# Designing a minibinder for a bacterial copper-binding protein

The target is a bacterial copper-binding protein of the plastocyanin/azurin family.

Target sequence: MRTVRHTLALLPVLLLAAACDSTTGATGVIQLRDDCDPATFNAGIGAGTCQHSSGSTGVTLSAFTAELTANHTVAAWQIVPSELSLQEGARLAVVNTGGETHTYTEVEEFGGGVVPMLNQLSGNTTVAPECANAAKFDSSTVRSGETVQHDFDERGTEKYQCCIHPWMRQTVFVR

Starting binder: QEEEEEILKLFIELHKFFENGSSKDKIKFYQLKWELYFNNGENPEYLKKELKKLLKKIFFFFF

Folding the sequences together gives this model.
């Protein structure tokens, strides 16, 4: 009797992993992600820039710059999920799982951030006015490893971006 | 050599300050941080001078 029913358990496990991916935004968690390489980011930009574990590796600073120049985005720097539907009154955790500091800044329209060369390389040359507002920049800062609670209290379409890495964007549909 | 070590210390303290609190100068700090990288070798003395000015501004704020 040849039954590979024991191997079918691997498929349910894989489906559960896919379900976790599809539910990260729906489970009340928004992730600010990056994969900065500590050694090269800290040496090239400055100590403390990338707070991933010492000895870990990631996208090197030269690879980051090359990818941004070529693609106008860096895939590992993203807000997850990039689109999110939720009901009015929802409260979600915004978690910076990356090594760099990010912002989670509501903008009327997506635009550039506060770093001119990152704007230029990402094709976002018109600064979003909210990013240039010092109080909004400061209050929307999310440090590496930090969790901030965010309330979605008004129905409508809301746009969020990082004001340092302006290609990191999210659209939230509040019902 | 001594100047380079001083700048490294100042940069570390600026980063700690901005990671642990609020400041209206965060925008300028991130601008200078990335400009130092993108403009390396072009005008490093100017960028180091601007970092020192930022630290002095913060120092006067706290003391």
């Amino acid at each position: 009797m040849r039954t590979v029913r024991h191997t079918l358990a691997l498929l349910p496990v894989l489906l559960l992993a896919a379900a976790c991916d599809s539910t990260t935004g729906a489970t009340g968690v928004i992730q600010l992600r990056d994969d900065c390489d500590p050694a090269t980011f800290n040496a090239g930009i400055g100590a403390g820039t990338c707070q991933h574990s010492s000895g870990s590796t990631g996208v090197t600073l030269s690879a980051f710059t090359a990818e941004l120049t070529a693609n106008h985005t860096v895939a590992a720097w993203q807000i997850v999920p990039s689109e999110l539907s939720l009901q009015e009154g929802a409260r979600l955790a915004v978690v910076n799982t990356g090594g760099e500091t990010h912002t989670y800044t509501e903008v009327e329209e997506f635009g550039g951030g506060v770093v001119p060369m990152l704007n230029q390389l990402s094709g976002n040359t018109t600064v979003a006015p909210e990013c240039a507002n010092a109080a909004k920049f400061d209050s929307s800062t999310v440090r590496s490893g930090e969790t901030v609670q965010h309330d979605f209290d008004e129905r409508g379409t809301e746009k969020y971006q990082c004001c340092i890495h302006p290609w990191m964007r999210q659209t939230v549909f509040v019902r | 050599q001594e100047e380079e070590e001083e700048i490294l210390k100042l940069f570390i303290e600026l980063h700690k300050f901005f990671e642990n609190g609020s400041s209206k100068d965060k925008i300028k700090f991130y601008q200078l941080k990335w400009e130092l990288y993108f403009n390396n070798g072009e005008n490093p003395e100017y960028l180091k001078k601007e970092l020192k000015k930022l630290l002095k501004k913060i120092f006067f704020f706290f003391f």

Every structure and outcome here is computed, and none is measured.

## 1. Binder positions 18 and 27

Problem: What happens to the starting binder on changing Phe18 to Glu and Ile27 to Val?

Solution: It ranks about the same, so neither change is kept. Where Phe18 had no lasting contact, Glu18 forms a salt bridge with the target's Arg143. The shorter Val27 still meets target Val114, Ala134 and Phe137 but loses Ala132. The effects may be small or may cancel.

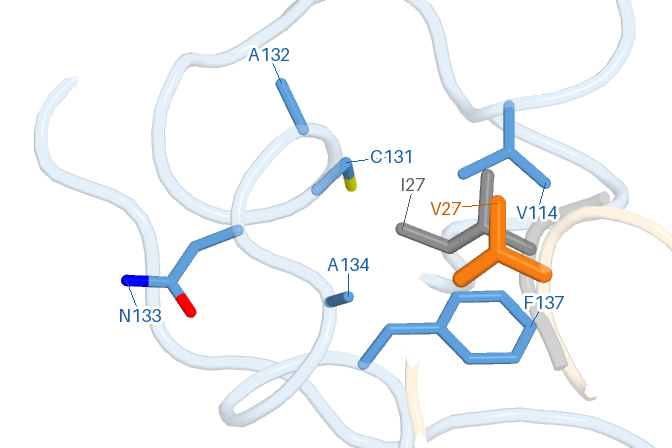
Ile27 to Val near target Val114, Ala132, Ala134 and Phe137, with old side chains gray, new ones orange and target residues blue. The close-ups each come from a single predicted structure, whose polar contacts are dashed; the text counts only contacts that most of the models share.

## 2. Binder positions 19 and 52

Problem: How do two charge reversals fare, Glu19 to Lys and Lys52 to Glu?

Solution: Predicted affinity holds level, and the starting binder remains the working design. Glu19 made hydrogen bonds to target Thr101 and, through backbone, Arg143. Lys19 only grazes Arg143, so those bonds appear dispensable. Position 52 stays clear of the target.

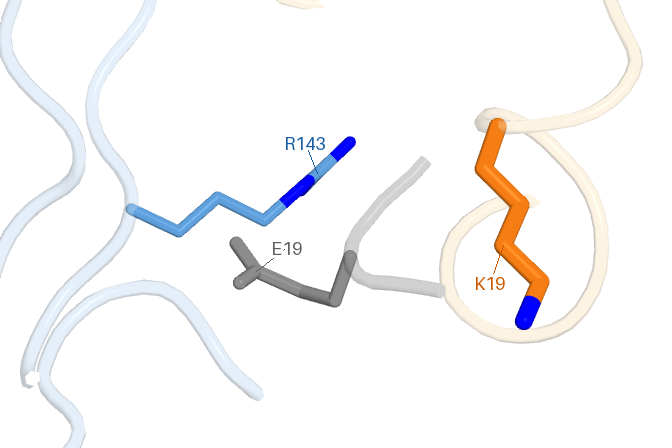
Glu19 to Lys beside target Arg143, with the old binder overlaid on the new pose.

## 3. Binder positions 19, 26 and 31

Problem: What follows from Glu19 to Ile, Lys26 to Tyr and Gln31 to Lys?

Solution: The variant is predicted to bind worse and is dropped. Tyr26 trades a salt bridge with target Asp138 for contact with Thr101 and Arg143. Lys31 touches target Val114 without glutamine's hydrogen bond to its backbone, and Ile19 only brushes target Gly48. The whole binder shifts, perhaps because polar anchors are gone.

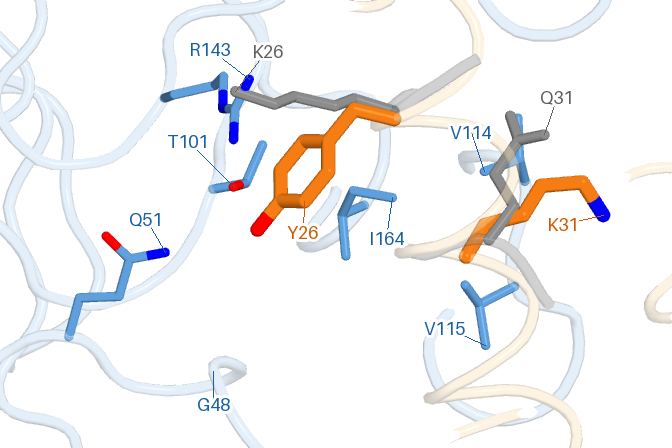
Lys26 to Tyr and Gln31 to Lys near target Thr101, Val114 and Arg143, with the old binder overlaid on the new pose.

## 4. Binder positions 12, 18 and 19

Problem: What comes of combining Ile12 to Gly, Phe18 to Glu and Glu19 to Lys?

Solution: Predicted affinity rises, making this the working design. Glu18 bridges to target Arg143, Lys19 lies against that arginine, and Gly12 nearly loses contact with target Ala47. Binder His15 gains a hydrogen bond to target Gln51. Glu18 and Lys19 each appeared in a neutral variant, so the gain may come from Gly12 or from the combination.

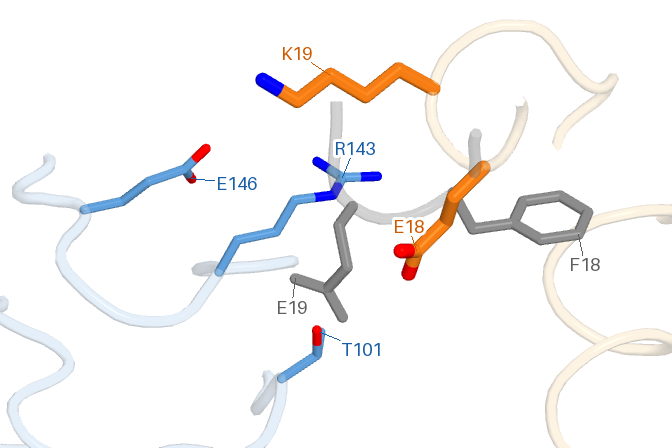
Phe18 to Glu and Glu19 to Lys near target Thr101, Arg143 and Glu146, with the old binder overlaid on the new pose.

## 5. Binder positions 23, 27 and 33

Problem: Where do Ser23 to Val, Ile27 to Val and Lys33 to Glu lead?

Solution: The variant ranks far worse and is discarded. Valine has no hydroxyl, so position 23 loses its hydrogen bond to target Asp138. Val27 keeps its contacts, and Glu33 still meets target Ile45 and Thr49. Binder His15 and Tyr30 also lose hydrogen bonds. A greasy group beside the aspartate, or the reversed charge at 33, could be costly.

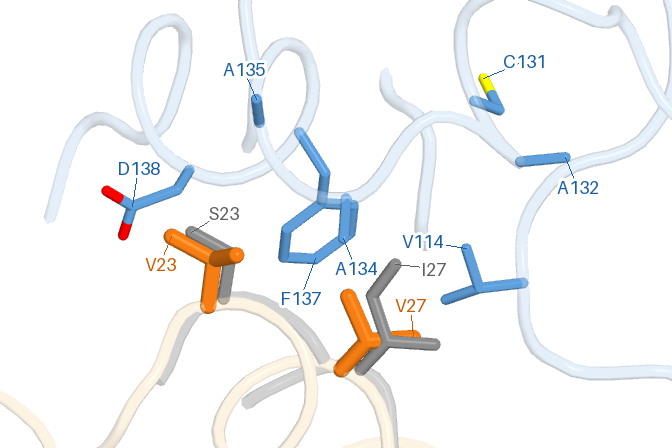
Ile27 to Val and Ser23 to Val near target Val114, Ala134, Phe137 and Asp138.

## 6. Binder positions 19 and 37

Problem: What is the effect of Lys19 to Pro with Tyr37 to Gly?

Solution: The pair is predicted to impair binding and is not kept. Tyr37 touched target Leu61 and hydrogen-bonded to Thr65, whereas Gly37 only skims Gly44 and Ile45. Pro19 hardly reaches target Arg143. Proline and glycine both tend to destabilize helices, which may matter more than the lost contacts.

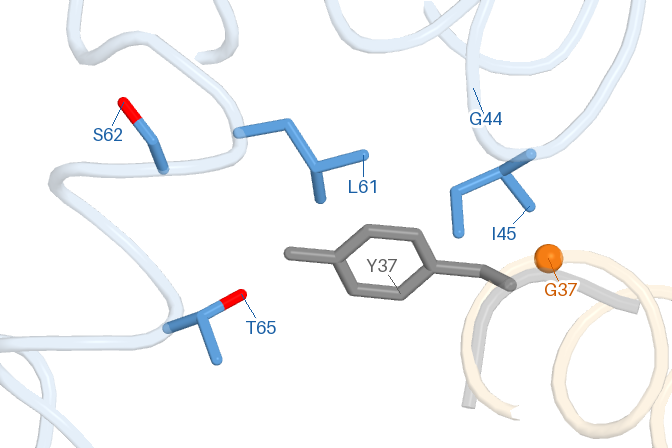
Tyr37 to Gly near target Gly44, Ile45, Leu61 and Thr65.

## 7. Binder positions 27 and 30

Problem: How does the binder respond to Ile27 to Val and Tyr30 to His?

Solution: It is predicted to bind better, and both changes enter the working design. Val27 retains target Val114, Ala134 and Phe137. His30 fits among target Thr101, Phe137 and Ile164, though without tyrosine's hydrogen bond to Thr101. Smaller side chains may let the binder settle closer, as binder Phe11 and Gln31 gain contact with target Gly46 and Val114, respectively.

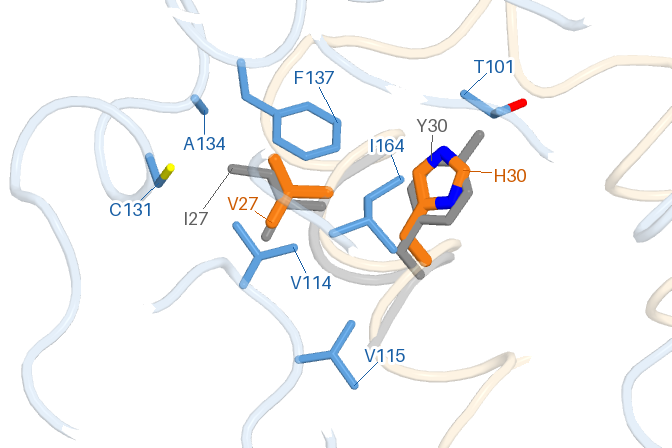
Tyr30 to His and Ile27 to Val among target Thr101, Val114, Ala134, Phe137 and Ile164.

## 8. Binder positions 8 and 33

Problem: What do Leu8 to Phe and Lys33 to Leu do?

Solution: Predicted affinity falls, so the working design stands. Phe8 extends leucine's contact with target Ala43 to Gly44 and Ile45. Leu33 keeps target Ile45 but loses Thr49, and binder His15 loses its bond to target Gln51. Lysine's long chain and polar tip may suit this partly polar spot better.

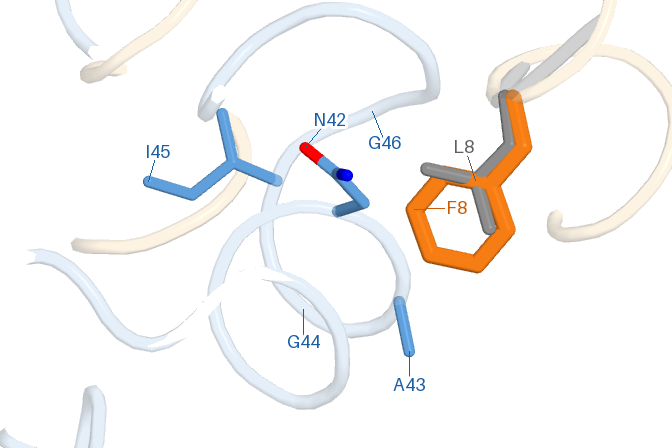
Leu8 to Phe beside target Ala43, Gly44 and Ile45.

## 9. Binder positions 19 and 27

Problem: What results from Lys19 to Met and Val27 to Met?

Solution: This variant ranks worse and is set aside. Met19 has little of lysine's contact with target Arg143, while Met27 meets the same residues as valine. Binder Leu8, His15 and Lys33 all lose contacts, suggesting that extra bulk at 27 may disturb the wider fit.

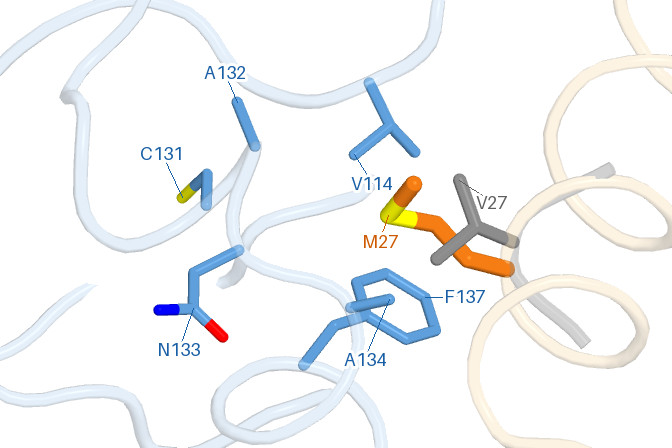
Val27 to Met near target Val114, Ala134 and Phe137.

## 10. Binder positions 34 and 37

Problem: What happens with Trp34 to Leu and Tyr37 to Met?

Solution: The binder is predicted to bind worse, and both changes are dropped. Trp34 spanned target Ile45, Phe64, Val115 and Leu118, but leucine reaches only the last two. Met37 picks up Ile45 and Phe64 while giving up the hydrogen bond to target Thr65. Two flexible chains seem a poor substitute for tryptophan's broad ring.

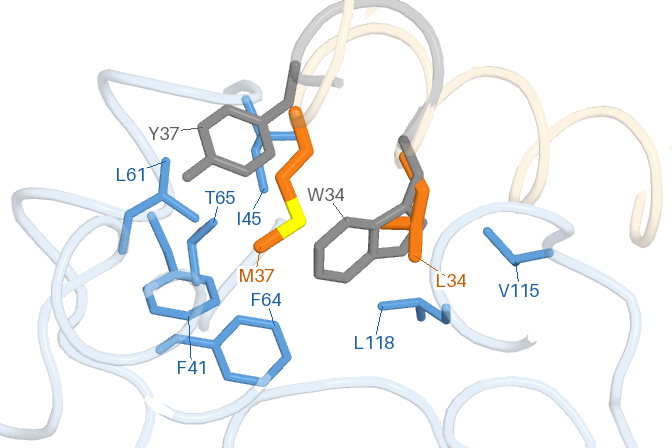
Trp34 to Leu and Tyr37 to Met near target Ile45, Phe64, Thr65, Val115 and Leu118.

## 11. Binder positions 18 and 34

Problem: How do Glu18 to Val and Trp34 to Ala affect the ranking?

Solution: The variant ranks far worse, leaving the working design in place. Val18 cannot form the salt bridge with target Arg143, and Ala34 retains only target Val115. Leaving this hydrophobic pocket largely empty probably explains much of the drop, though the lost bridge may contribute.

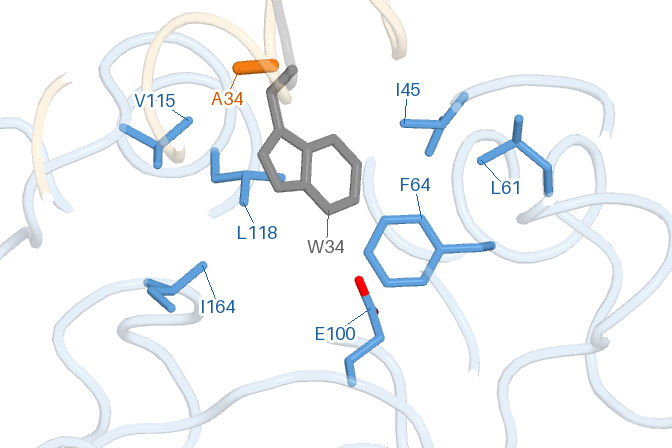
Trp34 to Ala among target Ile45, Phe64, Val115 and Leu118.

## 12. Binder positions 26, 27 and 33

Problem: What comes of Lys26 to Leu, Val27 to Ile and Lys33 to Asp?

Solution: Predicted affinity falls sharply, and none is kept. Leu26 touches target Phe137 and Asp138 but forfeits the salt bridge to the latter. Ile27 adds no partners, and the short Asp33 misses target Thr49. As in variant 5, a large drop accompanies an acid at 33 and a lost bond to Asp138, so the two cannot be separated.

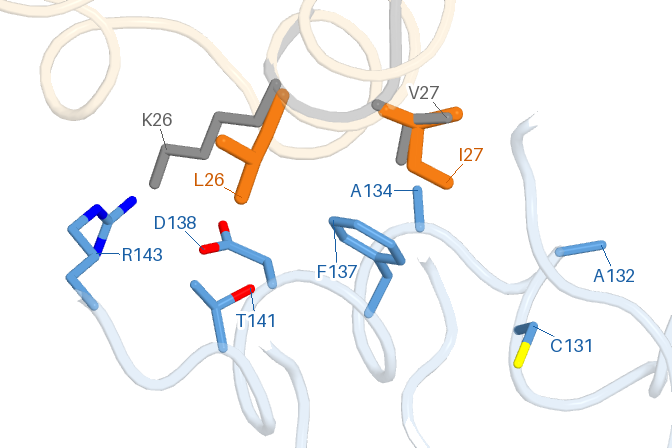
Val27 to Ile and Lys26 to Leu near target Ala134, Phe137, Asp138 and Arg143.

## 13. Binder positions 11 and 38

Problem: What is the outcome of Phe11 to Met and Phe38 to Tyr?

Solution: The ranking is about level, so the working design stays. Tyr38 keeps target Met117, Leu118 and Leu121, and its hydroxyl can bond to Thr65. Binder Tyr37 loses its own bond to that threonine, so the bond merely changes hands. Met11 touches target Gly46 more lightly than phenylalanine did.

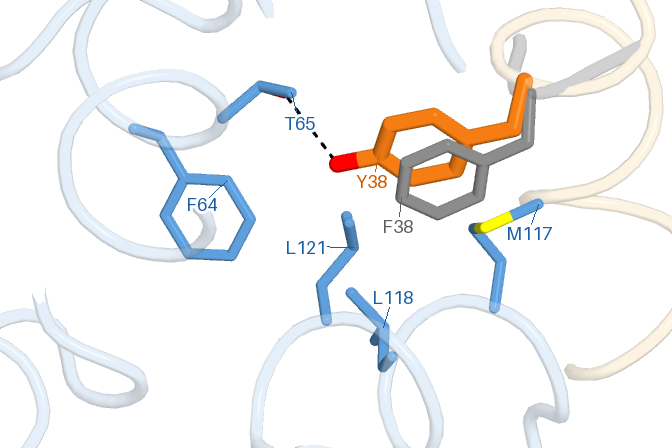
Phe38 to Tyr near target Thr65, Met117, Leu118 and Leu121.

## 14. Binder positions 24, 27 and 38

Problem: How does a variant with Lys24 to Thr, Val27 to Gln and Phe38 to Trp fare?

Solution: It ranks worse and is not adopted. Position 24 only brushes target Ala134 either way. Gln27 adds a hydrogen bond to the backbone of target Cys131 but puts a polar group on a hydrophobic patch. Trp38 gains target Thr65 and loses Leu118. Either larger residue may fit less well.

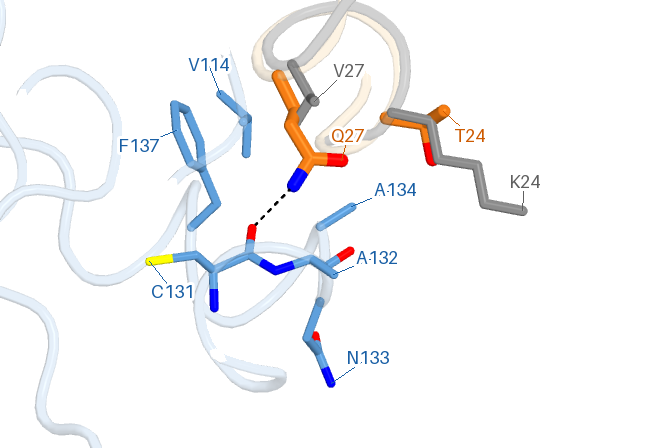
Val27 to Gln and Lys24 to Thr near target Val114, Cys131, Ala134 and Phe137.

## 15. Binder positions 15 and 30

Problem: What do His15 to Leu and His30 to Ser bring?

Solution: They are predicted to impair binding and are dropped. Leu15 rests on target Ala47 and Gly48 but cannot replace histidine's hydrogen bond to Gln51. Ser30 loses target Thr101 and scarcely reaches Phe137 and Ile164, suggesting that this site needs more bulk than serine offers.

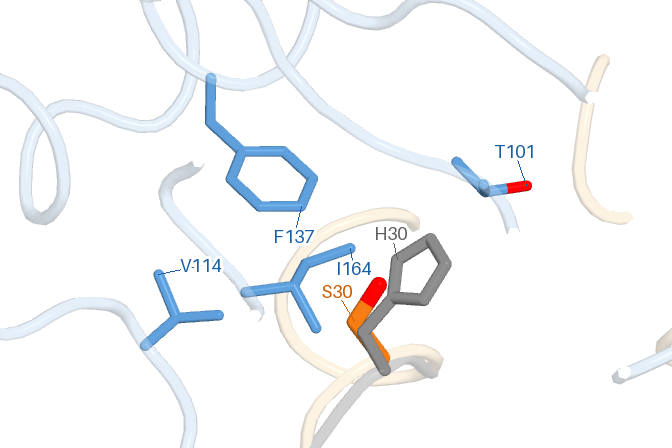
His30 to Ser near target Thr101, Val114, Phe137 and Ile164.

## 16. Binder positions 24 and 26

Problem: Binder Lys26 lies near both target Asp138 and Arg143. What follows from Lys24 to Arg and Lys26 to Glu?

Solution: The variant is predicted to bind far worse and is discarded. Glu26 turns a like-charge encounter with Arg143 into a salt bridge but abandons Asp138. Arg24, like lysine, only grazes target Ala134. Pairing with the aspartate seems to matter more, perhaps because binder Glu18 already serves the arginine.

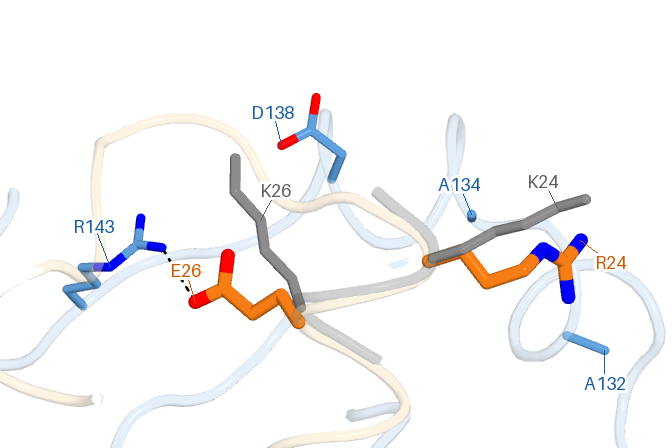
Lys26 to Glu and Lys24 to Arg near target Ala134, Asp138 and Arg143.

## 17. Binder positions 8, 11 and 18

Problem: Where do Leu8 to Tyr, Phe11 to Asn and Glu18 to Pro take the binder?

Solution: Predicted affinity falls, and the working design is unchanged. Position 8 moves from target Ala43 to Gly46 and Ala47, while Asn11 keeps Gly46. Pro18 replaces the salt bridge to target Arg143 with close contact and a backbone hydrogen bond. Losing the charge or straining the helix could explain the result.

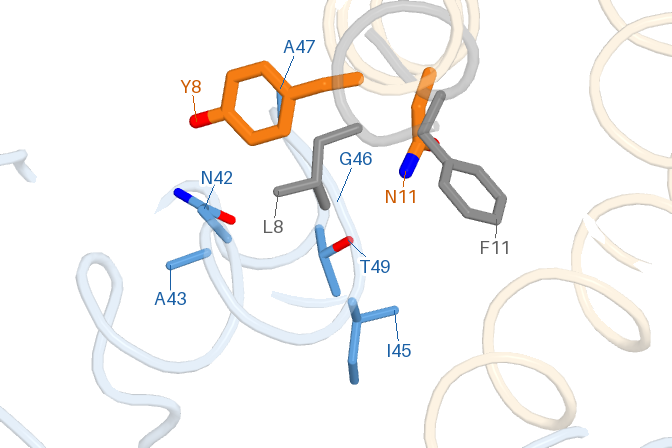
Leu8 to Tyr and Phe11 to Asn near target Ala43, Gly46 and Ala47.

## 18. Binder positions 15 and 37

Problem: What is the effect of His15 to Gln with Tyr37 to Ala?

Solution: The pair is predicted to improve binding and joins the working design. Gln15 exchanges a hydrogen bond to target Gln51 for bonds to the backbone of Ala47 and Gly48, which suits an amide facing a loop. Ala37 gives up target Leu61 and Thr65 for Ile45, which binder Phe11 now also reaches. Unlike glycine, alanine favors a helix. Either change may carry the gain.

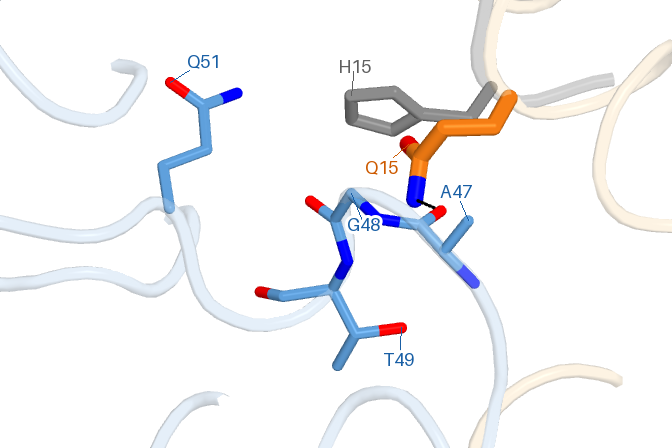
His15 to Gln beside target Ala47, Gly48 and Gln51.

## 19. Binder positions 11 and 33

Problem: What results from Phe11 to Gln and Lys33 to Phe?

Solution: The variant ranks far worse, and neither change is kept. Gln11 holds target Gly46 but loses Ile45, and Phe33 holds Ile45 but loses Thr49. Binder Gln15 also loses its bond to target Gly48. Together, the changes appear to loosen the grip on this stretch of the target.

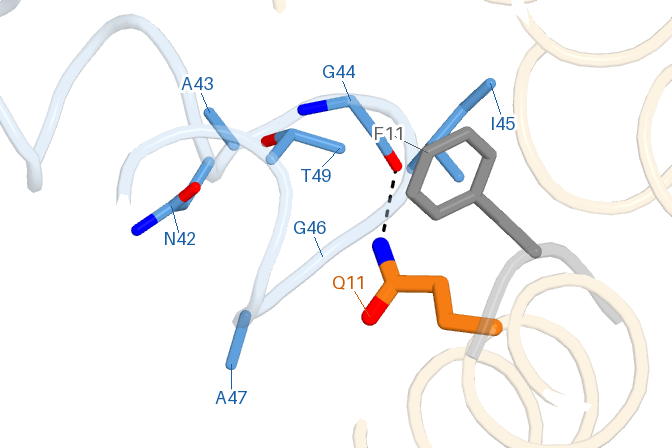
Phe11 to Gln near target Ile45, Gly46 and Thr49.

## What this target wants

Variant 18 is the best overall, ranking far better than the start, with a confidently predicted interface. It carries Ile12 to Gly, His15 to Gln, Phe18 to Glu, Glu19 to Lys, Ile27 to Val, Tyr30 to His and Tyr37 to Ala.

Final binder: QEEEEEILKLFGELQKFEKNGSSKDKVKFHQLKWELAFNNGENPEYLKKELKKLLKKIFFFFF

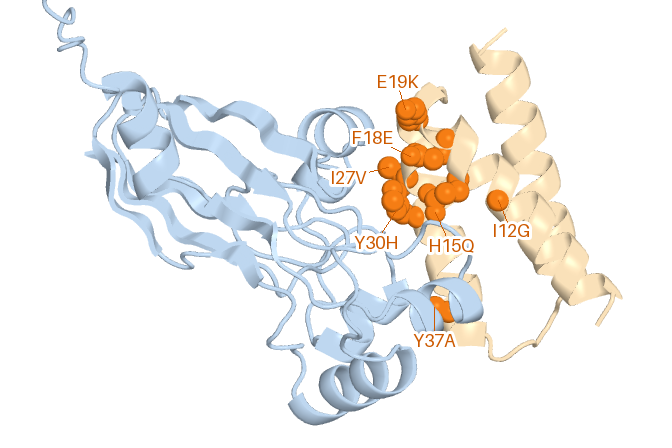
The final complex, with the target pale blue, the binder pale orange and side chains that differ from the start as orange spheres.

Changes always came in groups, so each preference is an inference. The predictions favor a hydrophobic core on the binder's second helix: Trp34 across target Ile45, Phe64, Val115 and Leu118, and Phe38, or perhaps tyrosine, against Met117, Leu118 and Leu121. Modest sizes suit the neighbors, with binder Val27 and His30 around target Phe137, and binder Ala37 joining Phe11 at target Ile45.

Around this core they favor matched polar groups. Binder Ser23 and Lys26 engage target Asp138, and binder Glu18 pairs with target Arg143. Binder Gln15 and Gln31 bond to target backbone, the former at Ala47 and Gly48 and the latter at Val114. Binder Lys33 spans target Ile45 and Thr49.

The predictions argue against shrinking binder Trp34, replacing Lys26 or Lys33, putting long side chains at 27 or a tiny one at 30, and placing proline in the first helix.